The target is a MerR family DNA-binding transcriptional regulator from the Bacillus cereus group, possibly just one domain of it. The site spans several helices and neighbouring loops, and the binder is an antibody Fv with heavy and light chains.

Target sequence: MDCMEGIFTIKQISKMTGLTVHTLLYYEKIGLLNEVSRDINGYRQYSESDISWINFLIRLRITGMSVTGMKLFSNL

Starting design: VH: EVQLVESGPGLVQPSQSLSITCTVSGFSLTSYNIHWVRQSPGKGLEWLGVINLFGVPNYNAAFISRLSITKDNSKSQVFFKMNSLQPNDTAVYYCDRDDGFDYGLDYWGQGTLVTVSA VL: DVLMTQSPLSLPVSLGDQASISCRSSQTLLYDEDDIDLEWYLQKPGQSPKLLIYKASNRLYGVPDRFSGSGSGTDFTLKISRVEAEDLGVYYCFQTYADPYTFGGGTKLEIK

Predicted starting complex, target first:
């Protein structure tokens, strides 16, 4: 069972998850998202596992968790 | 043919909750996000939030304390609930399809007018 | 929030004229070098808004080629090369780069 065949741009991830491009870039900058692979042209590539992780972060955010709290939780 | 139809109460008393159902046809809610937008004379078009194709909502921070968006994929329905309405919440409420790729809000419902009495 | 400022608020034209509508964002909408999260919508009287242009310059299928979008960064323009009666209504720009997504205040295209 391998759901990793899809490769997505940052815009596609933004549209699929409902999280803004600005927030995705910020989460990468602060380490909530691991460094995202890039294609040969330098554009970011996201996988289906990144989608699952992003959806998890969105659910944490809805509970009122701070960005600092989300970073601490994600390192466990 | 792609259609979205909003069904809401019309008139709401102050401090009460608003519930609107968006019924979609011609596409699957597992493949597209649904956004909510309202339009009022005083504030124009306002984006309220989205529920993604995975059922995870994201809300405009201005509304997060009183807004809940859920869906039932098998019924092709999206449910919008907003609490604590005031007269300045009077608007036409739309549900909109996001194509999930590069386009924008490519299909809109006709909208449902919600009036909050003074 | 990203502020989207449209001008003019009202644009009276004669049929056949060229029309030009401006939209300016309070911060850049450009990311990953080539992507621009700017869309244009037309709301005809008594109707819902309809998407015309996505990614600043791409026409949605079925949109006439007399509509063209341009710009990058913070300054965007929608042009209609020859206005027809069916083009009348209110035009809105919309950004989806930053949360919350925000619309411009609208530009009403009308016959003088």
């Amino acid at each position: 069972m391998d759901c990793m065949e899809g490769i997505f741009t940052i815009k596609q991830i933004s549209k699929m998850t409902g999280l803004t491009v600005h927030t995705l870039l910020y989460y990468e900058k602060i380490g909530l998202l691991n460094e995202v692979s890039r294609d040969i042209n330098g554009y970011r590539q996201y996988s289906e596992s990144d989608i699952s992780w992003i959806n998890f972060l969105i659910r944490l955010r809805i509970t009122g968790m701070s960005v600092t709290g989300m970073k601490l939780f994600s390192n466990l | 043919e792609v259609q979205l139809v909003e069904s809401g109460p019309g008139l709401v008393q102050p401090s009460q909750s608003l519930s609107i159902t968006c019924t979609v046809s011609g596409f699957s809610l597992t493949s597209y996000n649904i956004h909510w937008v309202r339009q009022s004379p005083g504030k124009g078009l306002e984006w309220l939030g989205v529920i993604n194709l995975f059922g995870v909502p994201n809300y405009n921070a201005a509304f997060i304390s009183r807004l809940s968006i859920t869906k039932d994929n098998s019924k092709s329905q999206v449910f919008f609930k907003m609490n604590s309405l005031q007269p300045n919440d009077t608007a036409v409420y739309y549900c909109d399809r996001d194509d999930g790729f590069d386009y924008g809000l490519d299909y809109w419902g006709q909208g449902t007018l919600v009036t909050v009495s003074a | 929030d990203v502020l989207m400022t449209q001008s003019p608020l009202s644009l009276p034209v004669s049929l056949g004229d060229q029309a030009s509508i401006s939209c300016r964002s309070s911060q850049t909408l450009l990311y990953d070098e080539d992507d621009i999260d700017l869309e244009w919508y037309l709301q005809k009287p008594g109707q819902s808004p309809k998407l015309l242009i996505y990614k600043a310059s791409n026409r949605l299928y079925g949109v006439p080629d007399r509509f063209s979008g341009s710009g990058s960064g913070t300054d965007f323009t929608l042009k209609i090369s020859r206005v027809e009666a069916e083009d009348l209504g209110v035009y809105y720009c919309f950004q989806t780069y930053a949360d919350p997504y925000t619309f411009g205040g609208g530009t009403k295209l009308e016959i003088k």

Numbering is sequential along each chain. All structures and binding outcomes here are computed, and none is measured. Each step makes replacements in the parent, the best design so far, and is compared with it.

## Step 1: Heavy 52, light 34

Heavy Asn52 lies against target Thr17, hydrogen-bonding to its backbone and to target Asn55. Light Asp34 has no steady contact. How would you describe the impact of heavy Asn52→Arg with light Asp34→Glu on binding?

Result: Negative, most likely, so the parent stays. No reliable pose emerges. Arginine may be too long for asparagine's close hydrogen bonds, though neither replacement is tested alone.

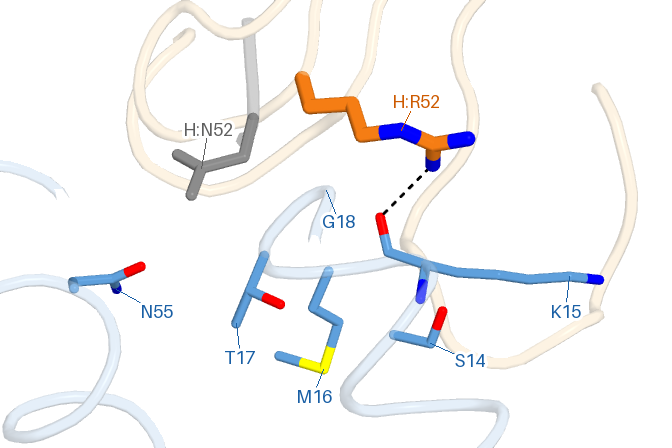
Heavy Asn52→Arg near target Thr17 and Asn55, with the old side chain gray, the new one orange and target residues blue. Dashes in these pictures mark polar contacts in a single prediction; the text follows the consensus of the predictions, so the two can differ.

## Step 2: Heavy 101

Heavy Phe101 only grazes target Lys15. Is the heavy Phe101→Asp variant at least as good as the parent?

Result: Yes, it is predicted to surpass it and becomes the parent. Asp101 has no steady contact, so contacts do not explain the gain. A negative charge may suit the lysine-bearing surface nearby.

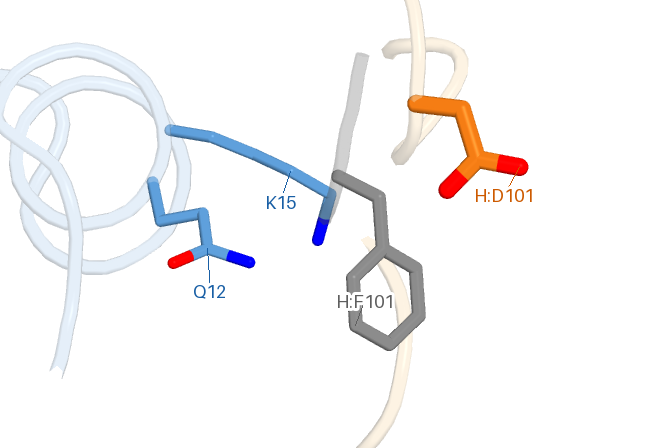
Heavy Phe101→Asp with target Gln12 and Lys15.

## Step 3: Heavy 99, light 31

Heavy Asp99 brushes target Lys15, while light Tyr31 rests on target Ile10 and Val21. Does heavy Asp99→Glu with light Tyr31→Arg improve or worsen binding?

Result: It worsens predicted binding greatly and is dropped. The complex cannot be modelled with confidence. Arginine plausibly makes a poor substitute for an aromatic ring on this hydrophobic patch.

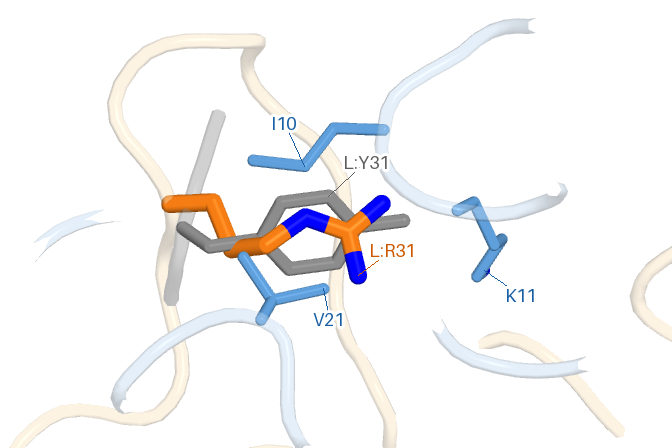
Light Tyr31→Arg with target Ile10, Lys11 and Val21.

## Step 4: Heavy 56 and 57

Heavy Val56 nestles against target Asn55, Ile58 and Arg59, and heavy Pro57 against target Ile62. What impact do heavy Val56→Leu and Pro57→Leu have?

Result: Strongly negative, most likely, and the parent stands. No dependable pose is found. Larger side chains may crowd the target helix, and losing proline may loosen the binder's loop.

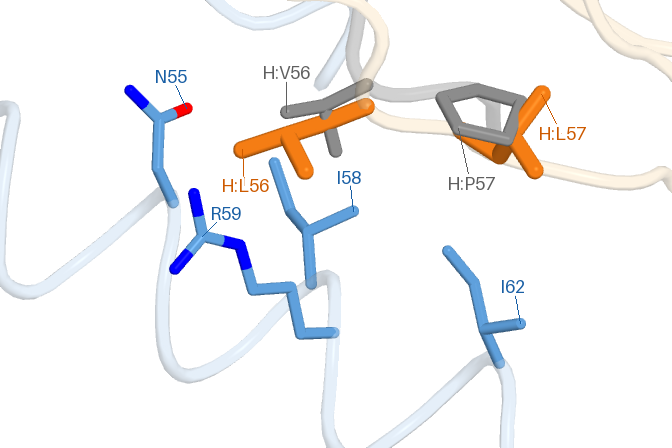
Heavy Val56→Leu and Pro57→Leu with target Asn55, Ile58, Arg59 and Ile62.

## Step 5: Heavy 53 and 58

Heavy Leu53 touches target Met16, and heavy Asn58 hydrogen-bonds to the backbone of target Gly18. Does heavy Leu53→Ile with Asn58→Leu at least match the parent?

Result: Yes, it is predicted to do better, and both replacements carry forward. Ile53 still meets Met16. Leu58 packs against target Gly18, Leu19 and Ile58, while light Tyr101 picks up a bond to the Gly18 backbone. The pair seems to add hydrophobic contact while keeping that backbone partnered.

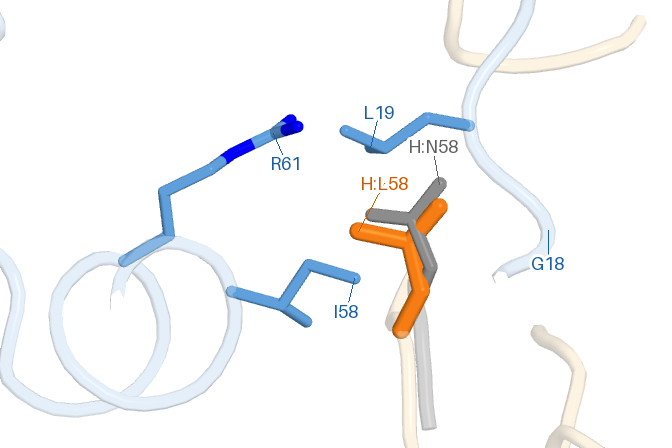
Heavy Asn58→Leu with target Gly18, Leu19, Ile58 and Arg61.

## Step 6: Light 98 and 99

Light Ala98 skims target Thr20 and His22, and light Asp99 forms a salt bridge with target Arg61. Do light Ala98→His and Asp99→Thr help or hurt binding?

Result: They hurt predicted binding badly and are discarded. His98 leans on His22, and heavy Asp102 gains a salt bridge with target Lys11, but Thr99 has no steady partner. Losing the charge pair with Arg61 probably outweighs those gains.

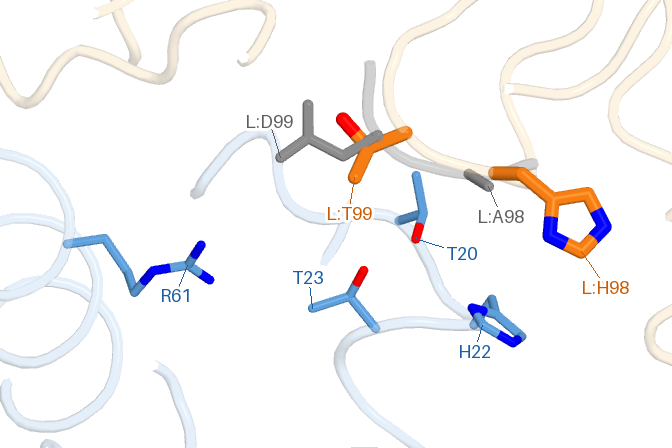
Light Ala98→His and Asp99→Thr with target Thr20, His22 and Arg61.

## Step 7: Heavy 53, light 101

Heavy Ile53 contacts target Met16. Light Tyr101 bonds to the target's Gly18 backbone and lies against its Thr20. How would you describe the effect of heavy Ile53→Leu with light Tyr101→Pro?

Result: Negative, most likely, so neither is kept. Leu53 preserves the Met16 contact, whereas Pro101 makes no lasting contact. The missing tyrosine ring and hydroxyl are the likelier cause.

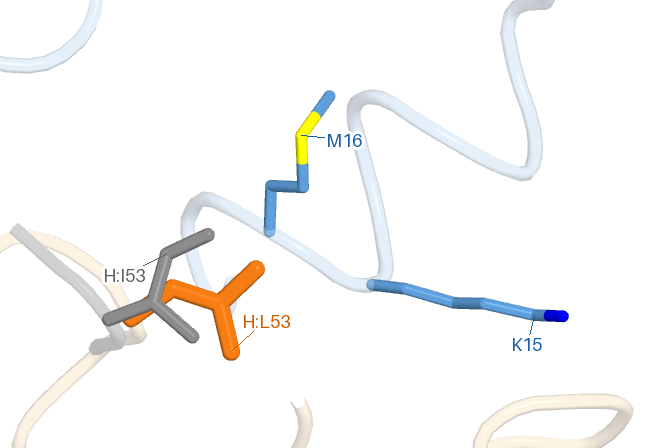
Heavy Ile53→Leu with target Lys15 and Met16.

## Step 8: Heavy 52 and 99

Heavy Asn52 bonds to target Thr17 and Asn55, and heavy Asp99 grazes target Lys15. With the parent as the bar, does heavy Asn52→Pro with Asp99→Tyr clear it?

Result: No, it is predicted to fall far short, and the parent stays. The pose is uncertain. Proline cannot supply asparagine's hydrogen bonds, although the bulky tyrosine may share the blame.

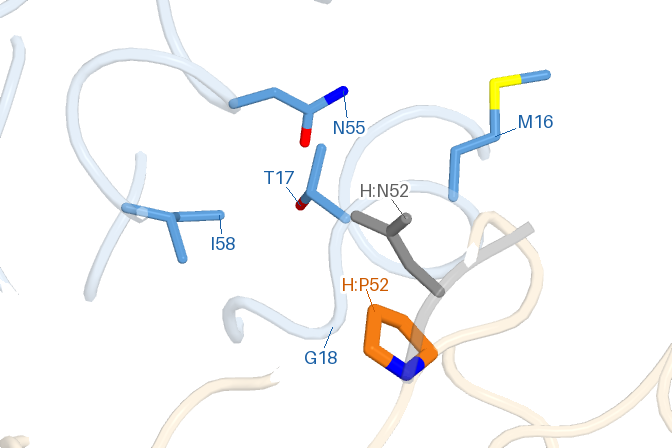
Heavy Asn52→Pro with target Met16, Thr17, Gly18 and Asn55.

## Step 9: Heavy 99, light 96

Heavy Asp99 and light Thr96 sit just within reach of target Lys15 and Thr20, respectively. Does heavy Asp99→Glu with light Thr96→Gln improve or worsen binding?

Result: Neither; the prediction looks neutral, and the parent is retained. Both contacts stay faint, and heavy Asp98 loses its salt bridge with Lys15. Since Glu99 is tolerated here, light Tyr31→Arg probably drove the loss in step 3.

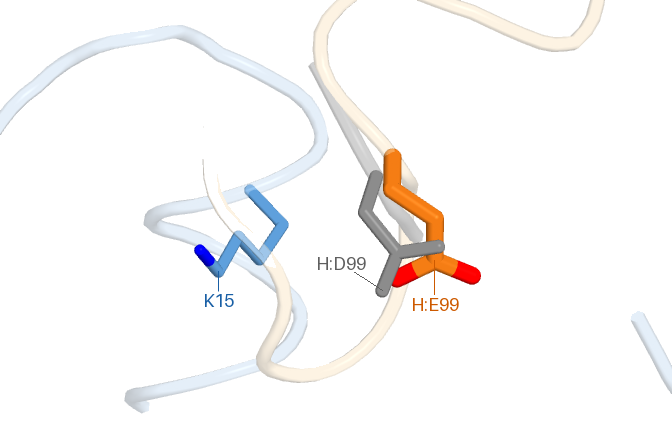
Heavy Asp99→Glu with target Lys15.

## Step 10: Heavy 52

Heavy Asn52 links the target's Thr17 backbone and Asn55 through hydrogen bonds. What impact does heavy Asn52→Tyr have on its own?

Result: Strongly negative, most likely, and it is rejected. As with arginine and proline, no trustworthy pose appears. This lone replacement suggests that the position needs a compact side chain with asparagine's bonding geometry.

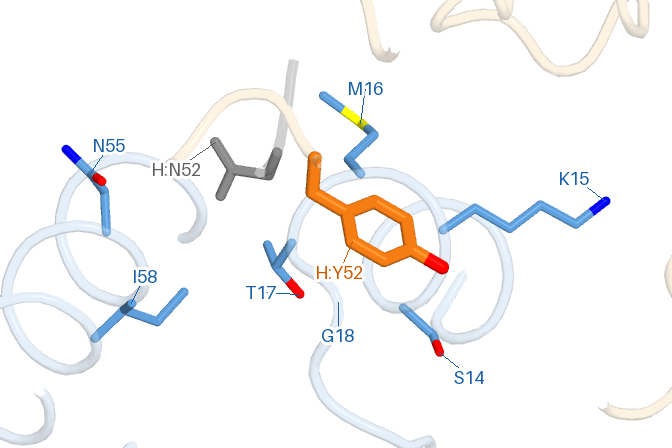
Heavy Asn52→Tyr with target Thr17, Gly18 and Asn55.

## Step 11: Heavy 57 and 58

Heavy Pro57 rests on target Ile62, and heavy Leu58 on target Gly18, Leu19 and Ile58. Is heavy Pro57→Ala with Leu58→Phe at least the parent's equal?

Result: No, it is predicted to be much weaker and is set aside. Its placement on the target is unresolved. A more flexible loop, a bulkier ring or both could be responsible.

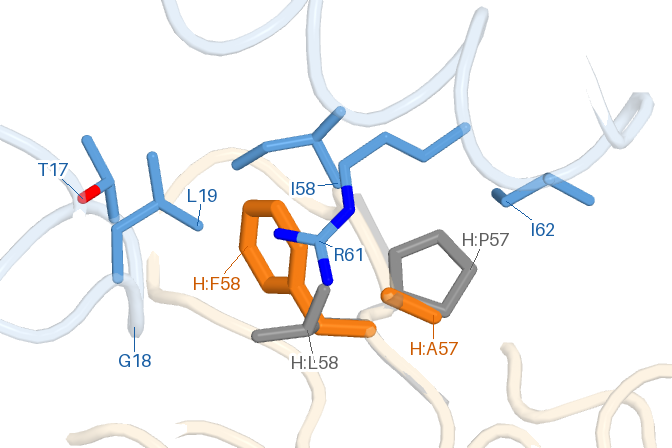
Heavy Leu58→Phe and Pro57→Ala, laid onto the parent's pose, with target Gly18, Leu19, Ile58 and Ile62.

## Step 12: Heavy 33 and 57

Heavy Asn33 hydrogen-bonds to the backbone of target Lys15, and heavy Pro57 meets target Ile62. Do heavy Asn33→Val and Pro57→Asn strengthen or weaken binding?

Result: They weaken it in the model, so the parent remains. Val33 trades the hydrogen bond for contact with target Met16. Asn57 only brushes target Ile58 and Ile62, and heavy Leu58 loses Ile58. Both the lost bond and the looser packing may contribute.

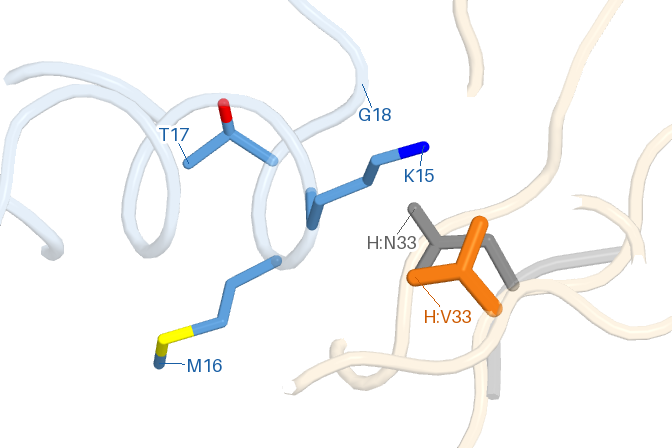
Heavy Asn33→Val with target Lys15, Met16 and Thr17.

## Step 13: Heavy 33

Heavy Asn33 partners the target's Lys15 backbone. How would you describe the impact of heavy Asn33→Thr alone?

Result: Negative, most likely, and it is not kept. Like valine, threonine touches target Met16 and loses the bond. Its hydroxyl apparently cannot stand in for asparagine's longer-reaching amide.

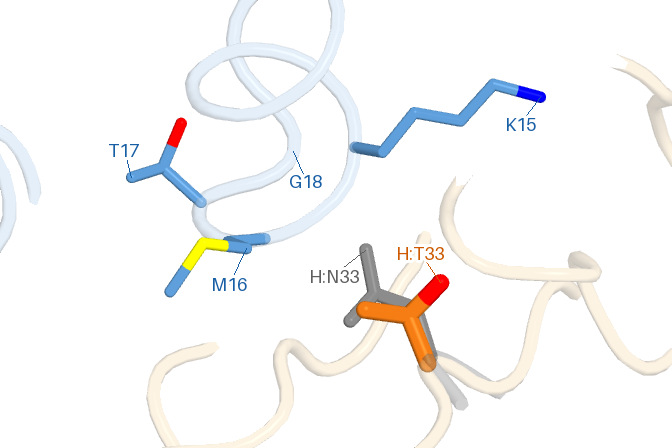
Heavy Asn33→Thr with target Lys15, Met16 and Thr17.

## Step 14: Heavy 58, light 97

Heavy Leu58 covers target Gly18, Leu19 and Ile58. Light Tyr97 lies against target His22 and bonds through its backbone to target Thr20. Does heavy Leu58→Phe with light Tyr97→Gly measure up to the parent?

Result: No, it is predicted to fall well short, and both are dropped. Phe58 keeps Leu19 and Ile58 but loses Gly18. Gly97 scarcely reaches Thr20 or His22, though light Tyr31 now touches His22. Poorer fit at either position could explain the loss.

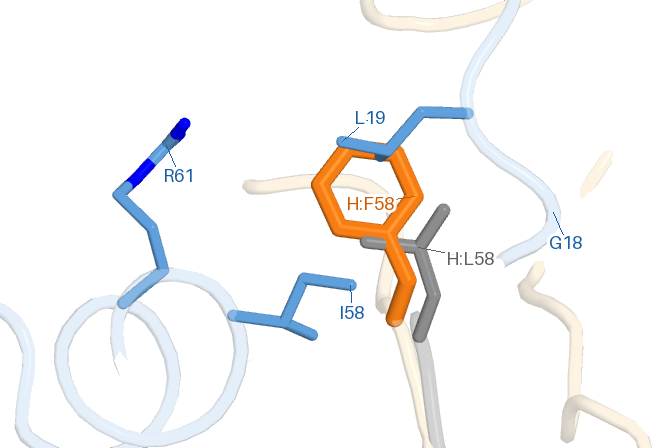
Heavy Leu58→Phe with target Gly18, Leu19, Ile58 and Arg61.

## Step 15: Heavy 53 and 54

Heavy Ile53 touches target Met16, and heavy Phe54 spans target Met16, Ile51 and Asn55. Do heavy Ile53→Met and Phe54→Gln improve or worsen binding?

Result: They sharply worsen predicted binding, and the parent stands. No convincing pose is obtained. Polar glutamine probably suits this largely hydrophobic patch poorly, but the methionine's share is unknown.

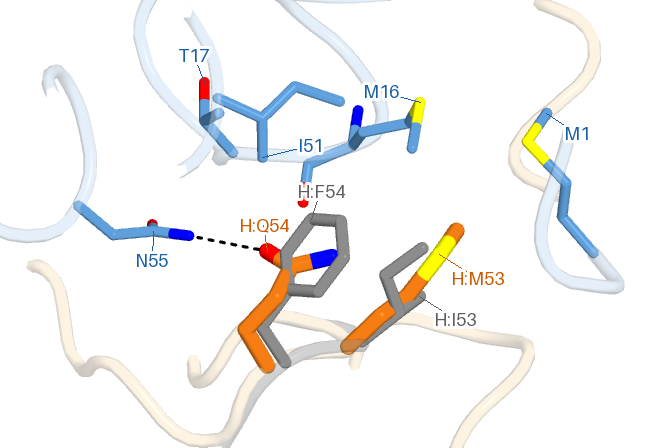
Heavy Phe54→Gln and Ile53→Met with target Met16, Ile51 and Asn55.

## Step 16: Heavy 102, light 97

Heavy Asp102 grazes target Lys11, while light Tyr97 engages target Thr20 and His22. What effect does heavy Asp102→Glu with light Tyr97→Asp have?

Result: Negligible, most likely, so the parent stays. Glu102 has no steady contact, and Asp97 hydrogen-bonds to His22. That bond may compensate for the lost ring in a way glycine cannot.

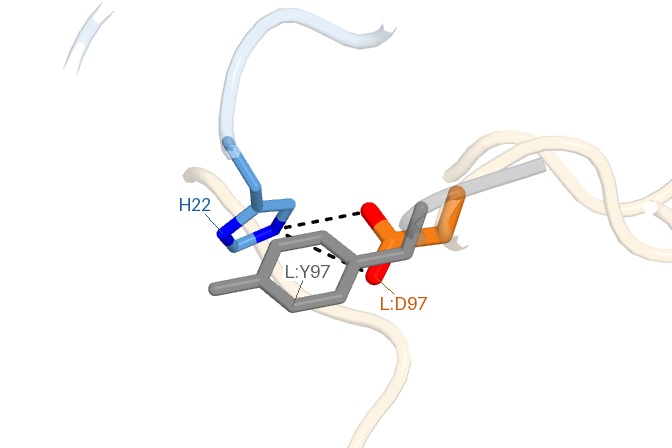
Light Tyr97→Asp with target His22.

## Step 17: Heavy 100, light 37

Heavy Gly100 and light Asp37 make only glancing contact with target Lys15 and Lys11, respectively. Does heavy Gly100→Leu with light Asp37→Tyr at least match the parent?

Result: Yes, it is predicted to surpass it by a wide margin, and both are kept. Leu100 packs against target Lys15 and Met16, and Tyr37 against target Lys11 and Val21. Heavy Asp102 gains a salt bridge with Lys11, while light Tyr31 gains contact with target Ile10 and a hydrogen bond to target Arg44. Together the larger side chains probably fill spare space, using the lysines' hydrocarbon stems as packing surfaces.

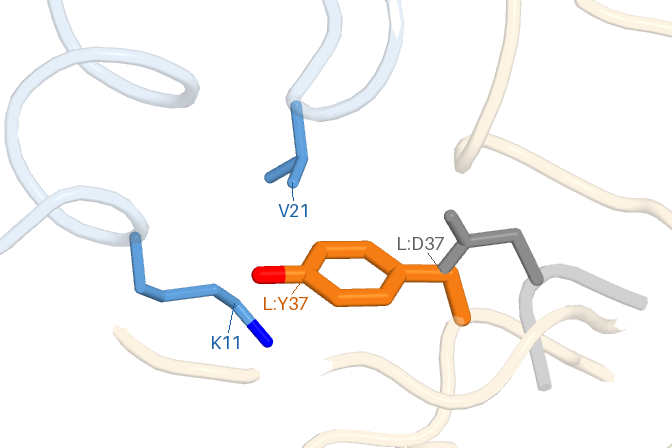
Light Asp37→Tyr with target Lys11 and Val21.

## The final design

The best design comes from step 17 and carries heavy Leu53→Ile, Asn58→Leu, Gly100→Leu and Phe101→Asp, plus light Asp37→Tyr. It is predicted to bind far better than the start, with a confidently modelled interface.

Final sequence: VH: EVQLVESGPGLVQPSQSLSITCTVSGFSLTSYNIHWVRQSPGKGLEWLGVINIFGVPLYNAAFISRLSITKDNSKSQVFFKMNSLQPNDTAVYYCDRDDLDDYGLDYWGQGTLVTVSA VL: DVLMTQSPLSLPVSLGDQASISCRSSQTLLYDEDDIYLEWYLQKPGQSPKLLIYKASNRLYGVPDRFSGSGSGTDFTLKISRVEAEDLGVYYCFQTYADPYTFGGGTKLEIK

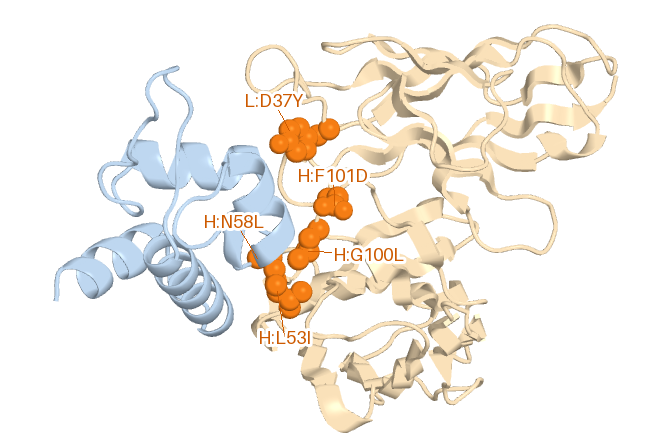
The final complex, with the target pale blue, the binder pale orange and side chains that differ from the start as orange spheres.

## What this target wants

The predictions favor asparagines at heavy 33 and 52, bonding to the target's Lys15 and Thr17 backbones and to its Asn55. Around them they favor hydrophobic packing: heavy Ile53, Phe54 and Leu100 on target Met16, and heavy Val56, Pro57 and Leu58 along target Ile58 and Ile62. On the light chain, they favor tyrosines at 31 and 37 by target Val21 and at 101 by target Gly18 and Thr20, with a side chain at 97 that engages target His22.

Aspartates suit the target's positive charges, with light 99 meeting Arg61 and heavy 102 meeting Lys11. Aspartate is also preferred to phenylalanine at heavy 101, without steady contact.

The predictions argue most directly against replacing either asparagine. Evidence from paired replacements also cautions against removing heavy Pro57, enlarging heavy Val56 or Leu58, putting polar side chains in place of heavy Phe54 or light Tyr31, and giving up light Tyr101 or the charge of light Asp99.